Q: What is the target, and where is the site?

A: It is FliS, a flagellar secretion chaperone from Geobacteraceae, possibly one domain of it. The site spreads across several helices, mixing nonpolar side chains with polar and charged ones. The binder is a 94-residue minibinder.

Q: Here is the target: MPANFNPYKQTQITTASPEKLLLMLYDGAISNCRQAQDRLSRKDLAGKGVYIGKALAIVGELLSTLNHEVGGDIAVNLERLYMYVMDELTRANVEGRAKSLDDAMQVMSTLREAWTQAIEQQRNERCLASAPAPVGRMAAAG

And the starting binder: DEENLSPEERKRRRKKFKAKIKLLNKFMKKHGLPQFEFDEDEDEEEEDGKLKTFMEPFQAAFEAQAKNLLKKMSPEEWAEFMKEYMGDDDDDDD

The predicted pose of the binder on its target:
């Protein structure tokens, strides 16, 4: 409930850091994949297609917003991963392959978890720069 | 905790990040895709400088992509996008 459905969704998005916003896109893609997986398991092919289409839209935005100038080899690898995910989502949609959905979800979830670890450290550094100095800085005198 | 991580908790997070990159590399190798470059020995041995250097390219890539999001659409436009593409489910239970 907290990550995907949130009664404060609009405010959360409009006040989120750019990095948080990017993680929210990951959350949306994963949620849609899980919903598609559920619909496929219930043999609701139309519902599956709706959620796969939504997941494809989100991953497409992730792909199109990569910064290859700054990201270098990391961005190239992310590009390949996003393309792989889109291929698997397309395959799941056209061929009804549950394995393809699981593989796509696994990649997206693993990426999200990796970024969560990295972003939390980056967030702490940002907070330190804008908030009152670390205790050592203020308290170094004190 | 959310505020300020202990040194051991920071090390644990770096290890988790590394493990996730290893999983991605295994996946990418299986599918003939380029792997993230990564020196597992150096990261463990020199925690302060090297572990930070290890994650730095990933953080930079992520930050740059995040900035591109806001070049493409405003936060309000992203909110509309997400409302359309993530929030309306009968059985949404992330």
């Amino acid at each position: 409930m907290p990550a995907n459905f949130n009664p404060y969704k609009q405010t959360q998005i409009t006040t989120a850091s750019p990095e948080k916003l990017l993680l929210m896109l990951y959350d949306g893609a994963i949620s849609n994949c899980r919903q598609a997986q559920d619909r496929l398991s219930r043999k609701d092919l139309a519902g599956k297609g709706v959620y796969i289409g939504k997941a494809l839209a989100i991953v497409g935005e992730l792909l199109s917003t990569l910064n290859h100038e700054v990201g270098g080899d990391i961005a190239v690898n992310l590009e390949r991963l996003y393309m792989y995910v889109m291929d698997e989502l397309t395959r799941a949609n056209v061929e009804g392959r549950a394995k393809s959905l699981d593989d796509a979800m696994q990649v997206m979830s693993t990426l999200r978890e990796a970024w969560t670890q990295a972003i939390e450290q980056q967030r702490n550094e940002r907070c330190l720069a804008s908030a009152p100095a670390p205790v050592g800085r203020m308290a170094a005198a004190g | 905790d959310e505020e300020n991580l202990s040194p051991e908790e920071r090390k644990r997070r770096r290890k988790k990040f590394k493990a996730k990159i290893k999983l991605l590399n295994k996946f990418m190798k299986k599918h003939g895709l380029p792997q993230f470059e990564f020196d597992e020995d150096e990261d463990e041995e020199e925690e302060d400088g090297k572990l930070k250097t290890f994650m730095e390219p990933f953080q930079a890539a992520f930050e740059a992509q995040a900035k591109n999001l806001l070049k493409k659409m405003s936060p309000e436009e992203w909110a509309e996008f997400m409302k359309e593409y993530m929030g309306d489910d009968d059985d949404d239970d992330d």

What do the comparisons rest on?

A: Every structure and binding change is computed, not measured. Each mutant is made from the baseline, the best design so far, and compared with it.

Q: Can F17L+F58N+Q59K out-bind the baseline?

A: No, it is predicted to fall short. Binder Phe17 lies against target Ala114, Trp115, Gln117 and Ala118, and leucine loses Trp115 and Ala118. Asn58 keeps its neighbors, while Lys59 gives up a hydrogen bond to the target's Ala118 backbone. No single replacement can take the blame here.

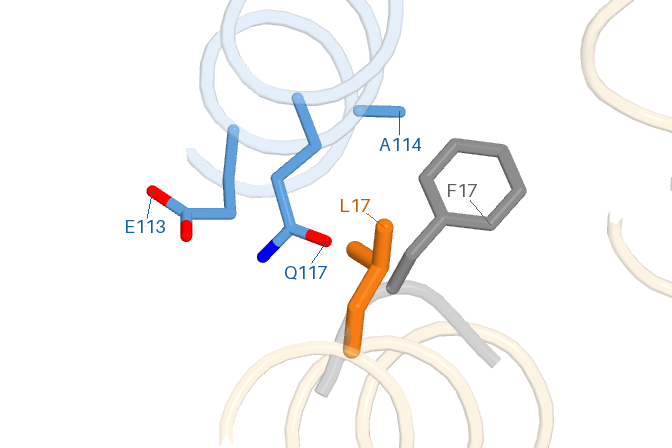
F17L near target Glu113, Ala114 and Gln117, with the old binder overlaid on the new pose, the old side chain gray, the new orange and target residues blue. The close-ups each come from a single predicted structure, whose polar contacts are dashed; the text counts only contacts that most of the models share.

Q: Does A61H make the binder stickier?

A: No, it is predicted to be about equally sticky. Alanine in the second helix touches target Ile74, and histidine also reaches Leu66, Asn67 and Leu78, among others. The added contact brings no evident benefit.

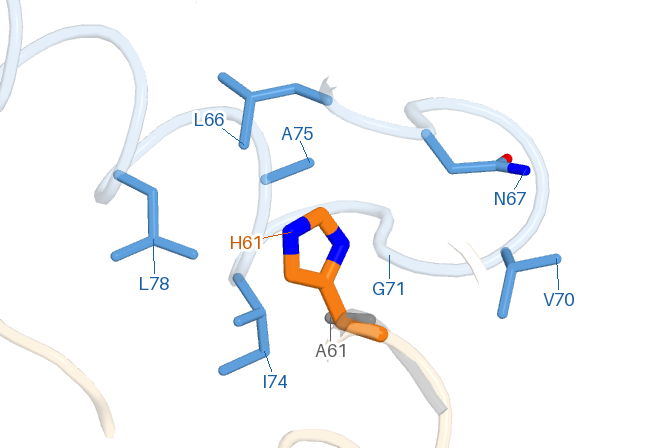
A61H near target Leu66, Asn67, Ile74 and Leu78.

Q: Is K16P+F17V+A66F an improvement?

A: No, it is a large predicted step backward. Val17 keeps only target Gln117, Pro16 scarcely reaches that residue, and Phe66 retains target Pro18 but loses Glu19 and Leu22. Proline may also disturb the first helix, though the effects cannot be separated.

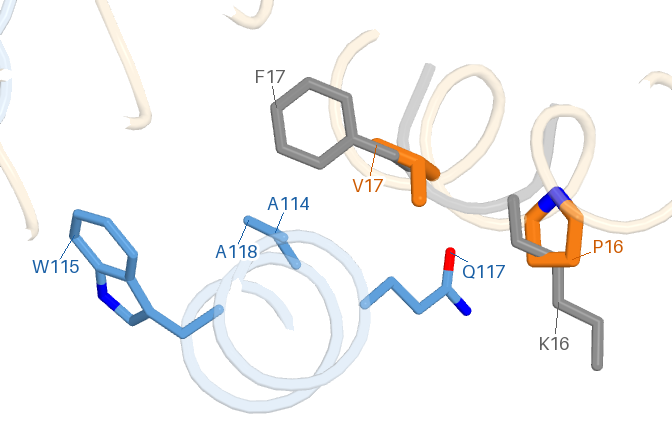
F17V and K16P near target Ala114, Trp115, Gln117 and Ala118.

Q: Is L69I+K83L+D92S an upgrade or a downgrade?

A: Neither, a sideways move in the prediction. Ile69 loses target Leu25, Leu83 finds target Phe5, Lys9 and Gln10, and Ser92 has no lasting contact. Gains and losses may cancel.

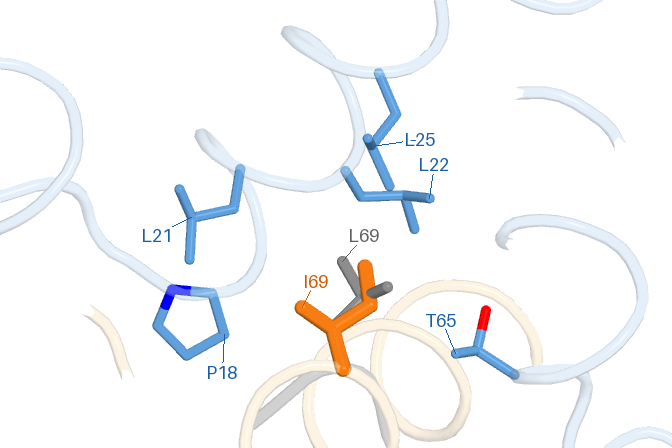
L69I near target Leu21, Leu22, Leu25 and Thr65.

Q: Can F17Y beat the baseline?

A: No, it is expected to bind less well. Of phenylalanine's partners on the target, tyrosine keeps only Gln117. The added hydroxyl probably suits the nonpolar patch at Ala114, Trp115 and Ala118 poorly.

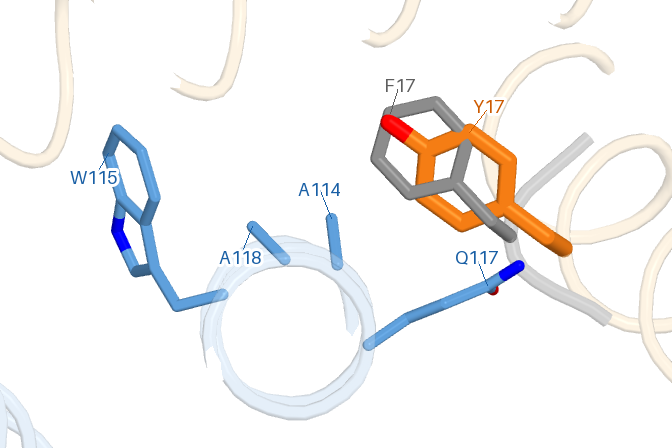
F17Y near target Ala114, Trp115, Gln117 and Ala118.

Q: Does F17L alone make it stickier?

A: No, less sticky, as modelled. Leucine holds target Ala114 and Gln117 but, like tyrosine and valine, misses Trp115 and Ala118. This suggests the patch prefers a flat, wholly nonpolar ring.

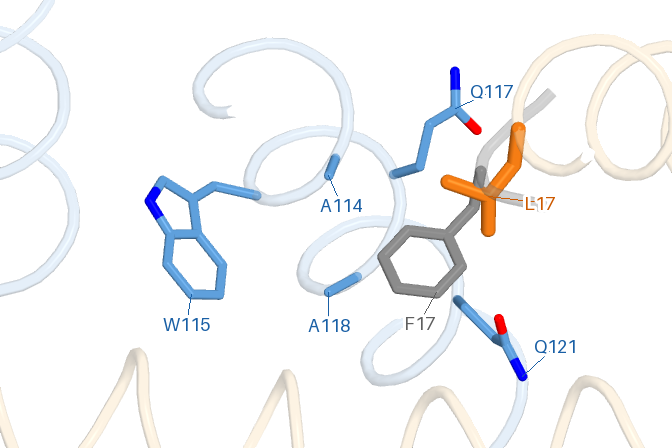
F17L near target Ala114, Trp115, Gln117 and Ala118.

Q: Does A79G improve on the baseline?

A: No, its predicted binding is on par. Alanine in the third helix rests on target Gln10 and Ile13, which glycine only grazes. That methyl group seems to contribute little.

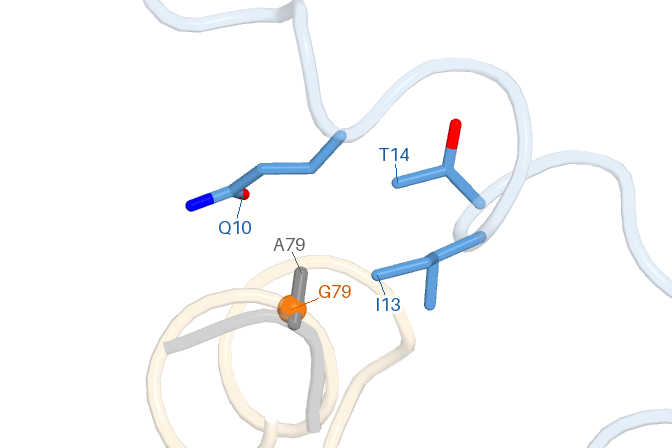
A79G near target Gln10, Ile13 and Thr14.

Q: Is K16A+K20L+F58L a move up or down?

A: A predicted downgrade. Ala16 lets go of target Gln117, while Leu20 keeps lysine's neighbors. Phe58 sits against target Ile74 and Trp115, but leucine only brushes Ile74 and Ala114. Losing that ring is a plausible cause, though not an isolated one.

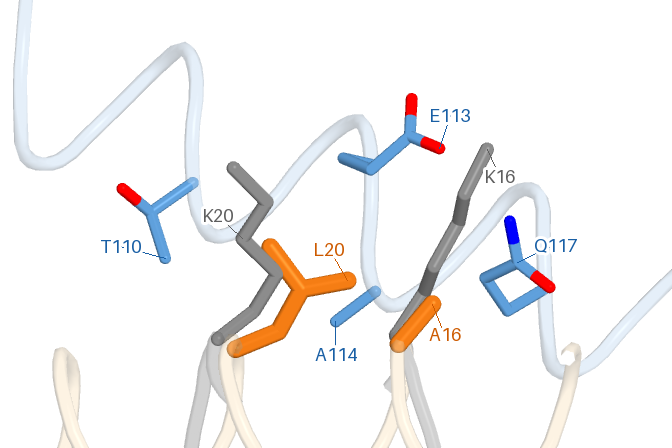
K20L and K16A near target Thr110, Glu113, Ala114 and Gln117.

Q: Can P57L+F81M+D91S out-bind the baseline?

A: No, the prediction is a tie. Phe81 covers target Leu25, Ala57, Ile58 and Glu61, whereas methionine just skims Glu61. Positions 57 and 91 make little or no contact either way. A new salt bridge from binder Arg14 to target Glu125 may offset the loss.

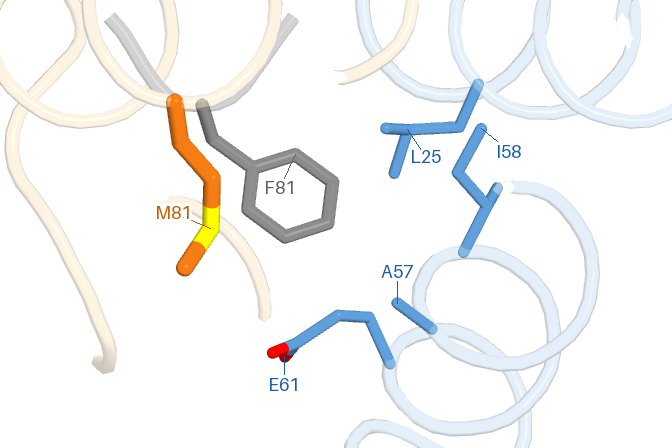
F81M near target Leu25, Ala57, Ile58 and Glu61.

Q: Is the binder stickier with L24P?

A: No, it is predicted to be less sticky. Leucine meets target Thr110 and Leu111, while proline keeps only Thr110, and the binder shifts position. Proline lacks the backbone hydrogen a helix needs, so it may distort the first helix.

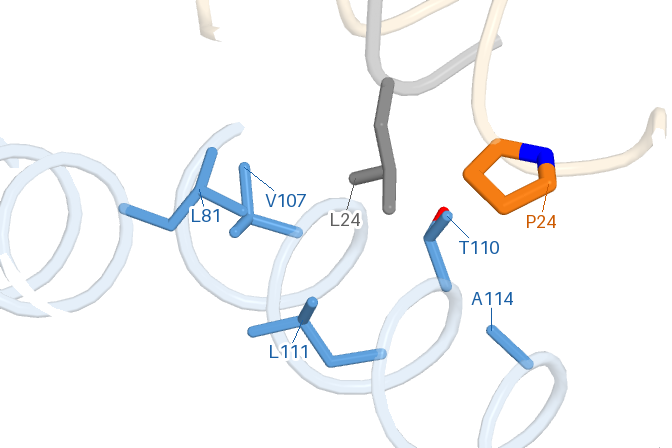
L24P near target Val107, Thr110 and Leu111.

Q: Is F81Y an improvement?

A: No, it is computed to be on par. Tyrosine hydrogen-bonds to the target's Ala57 backbone and stays against Glu61, but leaves Leu25 and Ile58. With the methionine mutant, this suggests a tolerant position.

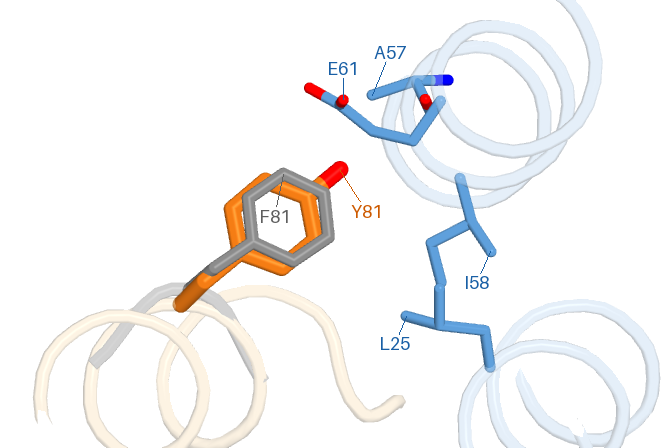
F81Y near target Leu25, Ala57, Ile58 and Glu61.

Q: Is F27W+F36Y+D90E an upgrade or a downgrade?

A: A downgrade, by prediction. Trp27 trades target Tyr84 for Gln106, Tyr36 loses target Leu81, and Glu90 hardly reaches the target. Either larger ring could be a poorer fit.

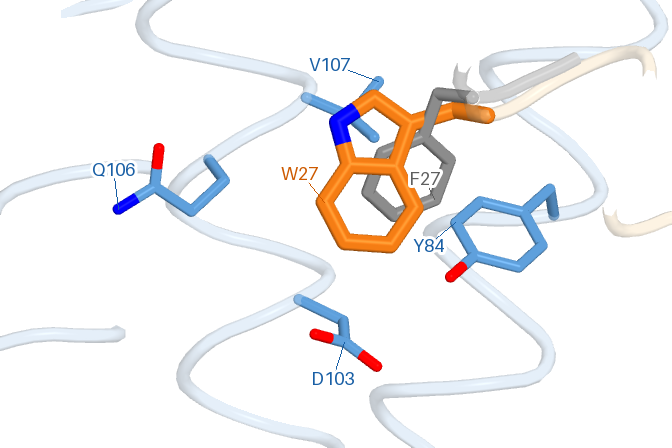
F27W near target Tyr84, Asp103, Gln106 and Val107.

Q: Can D89E outdo the baseline?

A: No, they are expected to tie. In the binder's acidic tail, aspartate grazes target Asn4, Gln35 and Tyr51, and glutamate grazes Lys9. Such faint contacts probably matter little.

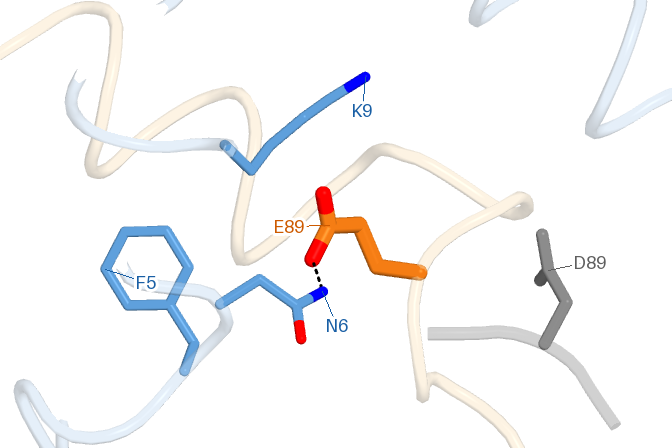
D89E near target Phe5, Asn6 and Lys9, with the old binder overlaid on the new pose.

Q: Does R13L make the binder stickier?

A: Yes, it is predicted to be stickier, and it becomes the baseline. Arginine in the first helix forms a salt bridge with target Glu120. Leucine instead nestles against Gln117, Glu120 and Gln121, and binder Arg14 also meets Gln121. Covering the carbon stems of these polar side chains may be worth more than an ion pair competing with water.

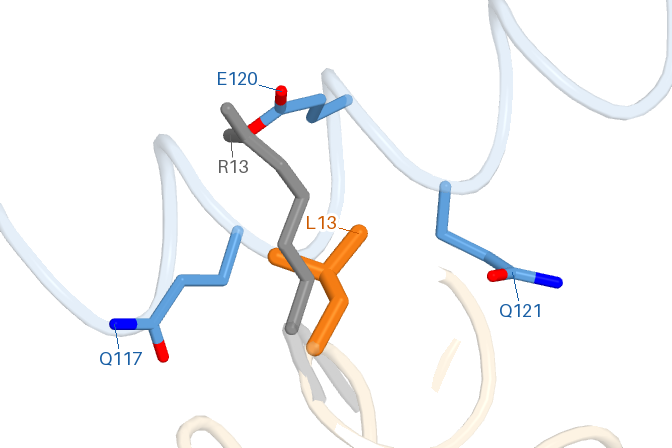
R13L near target Gln117, Glu120 and Gln121.

Q: Is Q35P an improvement on that baseline?

A: No, it is on par in the prediction. Both residues only brush target Asn77, and this loop position apparently accommodates proline.

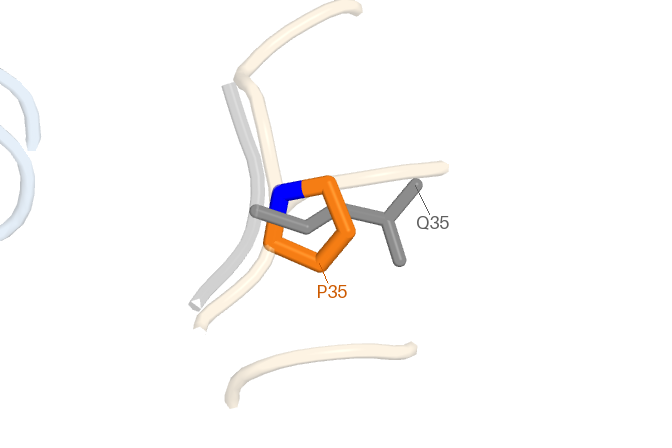
Q35P, with no target residue close enough to be drawn.

Q: Is F27L+Q59F+E84K a move up or down?

A: Neither, it is predicted to go sideways. Phe59 adds target Ile119 to glutamine's contacts with Ala118 and Gln122. Leu27 loses target Tyr84 and loosens from Val107, while position 84 of the binder stays peripheral. A gain at 59 may be masked by a loss at 27.

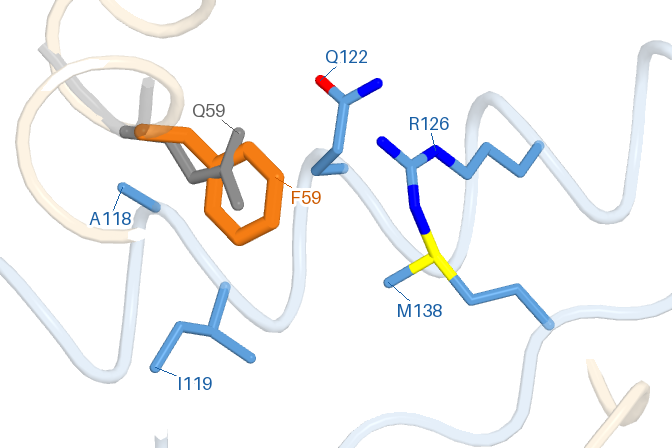
Q59F near target Ala118, Ile119 and Gln122.

Q: Can K20N+L33M+Q59F out-bind the baseline?

A: Yes, it is predicted to, and all three replacements join the baseline. Lys20 lies along target Thr110, Glu113 and Ala114, whereas asparagine keeps Thr110 and hydrogen-bonds to Glu113 and Gln117. In the loop, Met33 adds target Tyr84 to leucine's contact with Arg80. Phe59 again reaches target Ile119. Each looks chemically suitable, but none is tested alone.

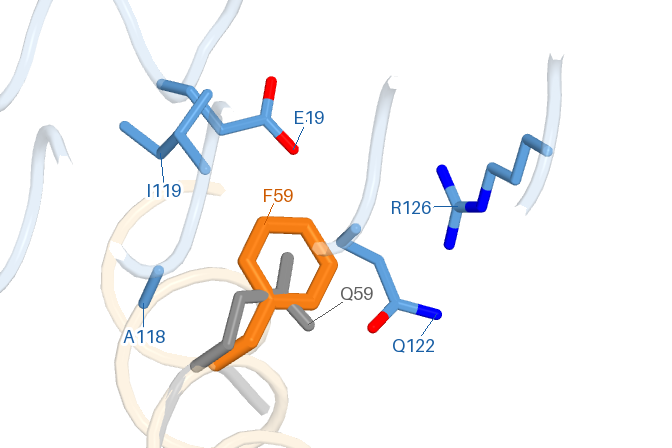
Q59F near target Glu19, Ala118, Ile119 and Gln122.

Q: Does R10Q+K16A+F62H make it stickier?

A: No, about equally sticky, as modelled. His62 keeps target Leu22 and Trp115 and loses Glu19, Leu23 and Ile119, but gains Leu78 and a hydrogen bond to Tyr26, which may compensate. Gln10 settles closer against target Asn124, and position 16 stays marginal.

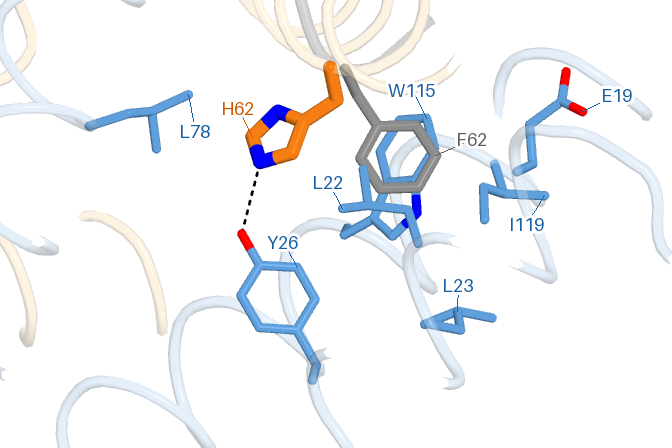
F62H near target Leu22, Tyr26, Leu78 and Trp115.

Q: Is F36I an improvement?

A: No, it is a predicted step backward. Phenylalanine spans target Ile74, Asn77 and Leu81 from the binder's loop, while isoleucine keeps only Asn77. The tyrosine mutant also loses Leu81, so phenylalanine's shape seems to suit this spot.

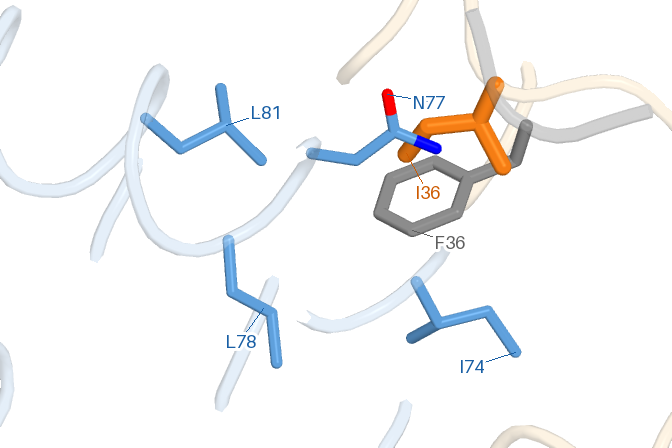
F36I near target Ile74, Asn77, Leu78 and Leu81.

Q: Which design comes out best overall?

A: The one carrying R13L+K20N+L33M+Q59F, with a confidently modelled interface and better predicted binding than the start: DEENLSPEERKRLRKKFKANIKLLNKFMKKHGMPQFEFDEDEDEEEEDGKLKTFMEPFFAAFEAQAKNLLKKMSPEEWAEFMKEYMGDDDDDDD

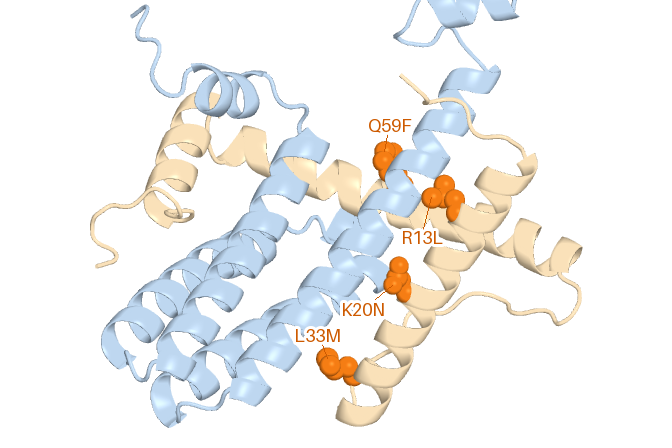
The final complex, with the target pale blue, the binder pale orange and side chains that differ from the start as orange spheres.

Q: What does this target want from a binder?

A: The predictions favor nonpolar side chains laid along its helices. The clearest cases are binder Phe17 by target Ala114 and Gln117, Phe36 across Ile74 and Leu81, Leu13 against Gln117, Glu120 and Gln121, and Leu24 on Thr110 and Leu111. Phe27 and Phe58 look worth keeping, although they change only in combinations. Polar Asn20 and nonpolar Met33 and Phe59 are favored as a set.

Binder Phe62, Gln65, Leu69, Trp78, Phe81 and Met82 cover the region around target Leu21, Leu22 and Leu25, though 62, 69 and 81 tolerate the replacements tried. The predictions discourage proline in the first helix, leucine or tyrosine at 17, and isoleucine at 36, and they show no reward for histidine at 61 or small changes to the acidic tail.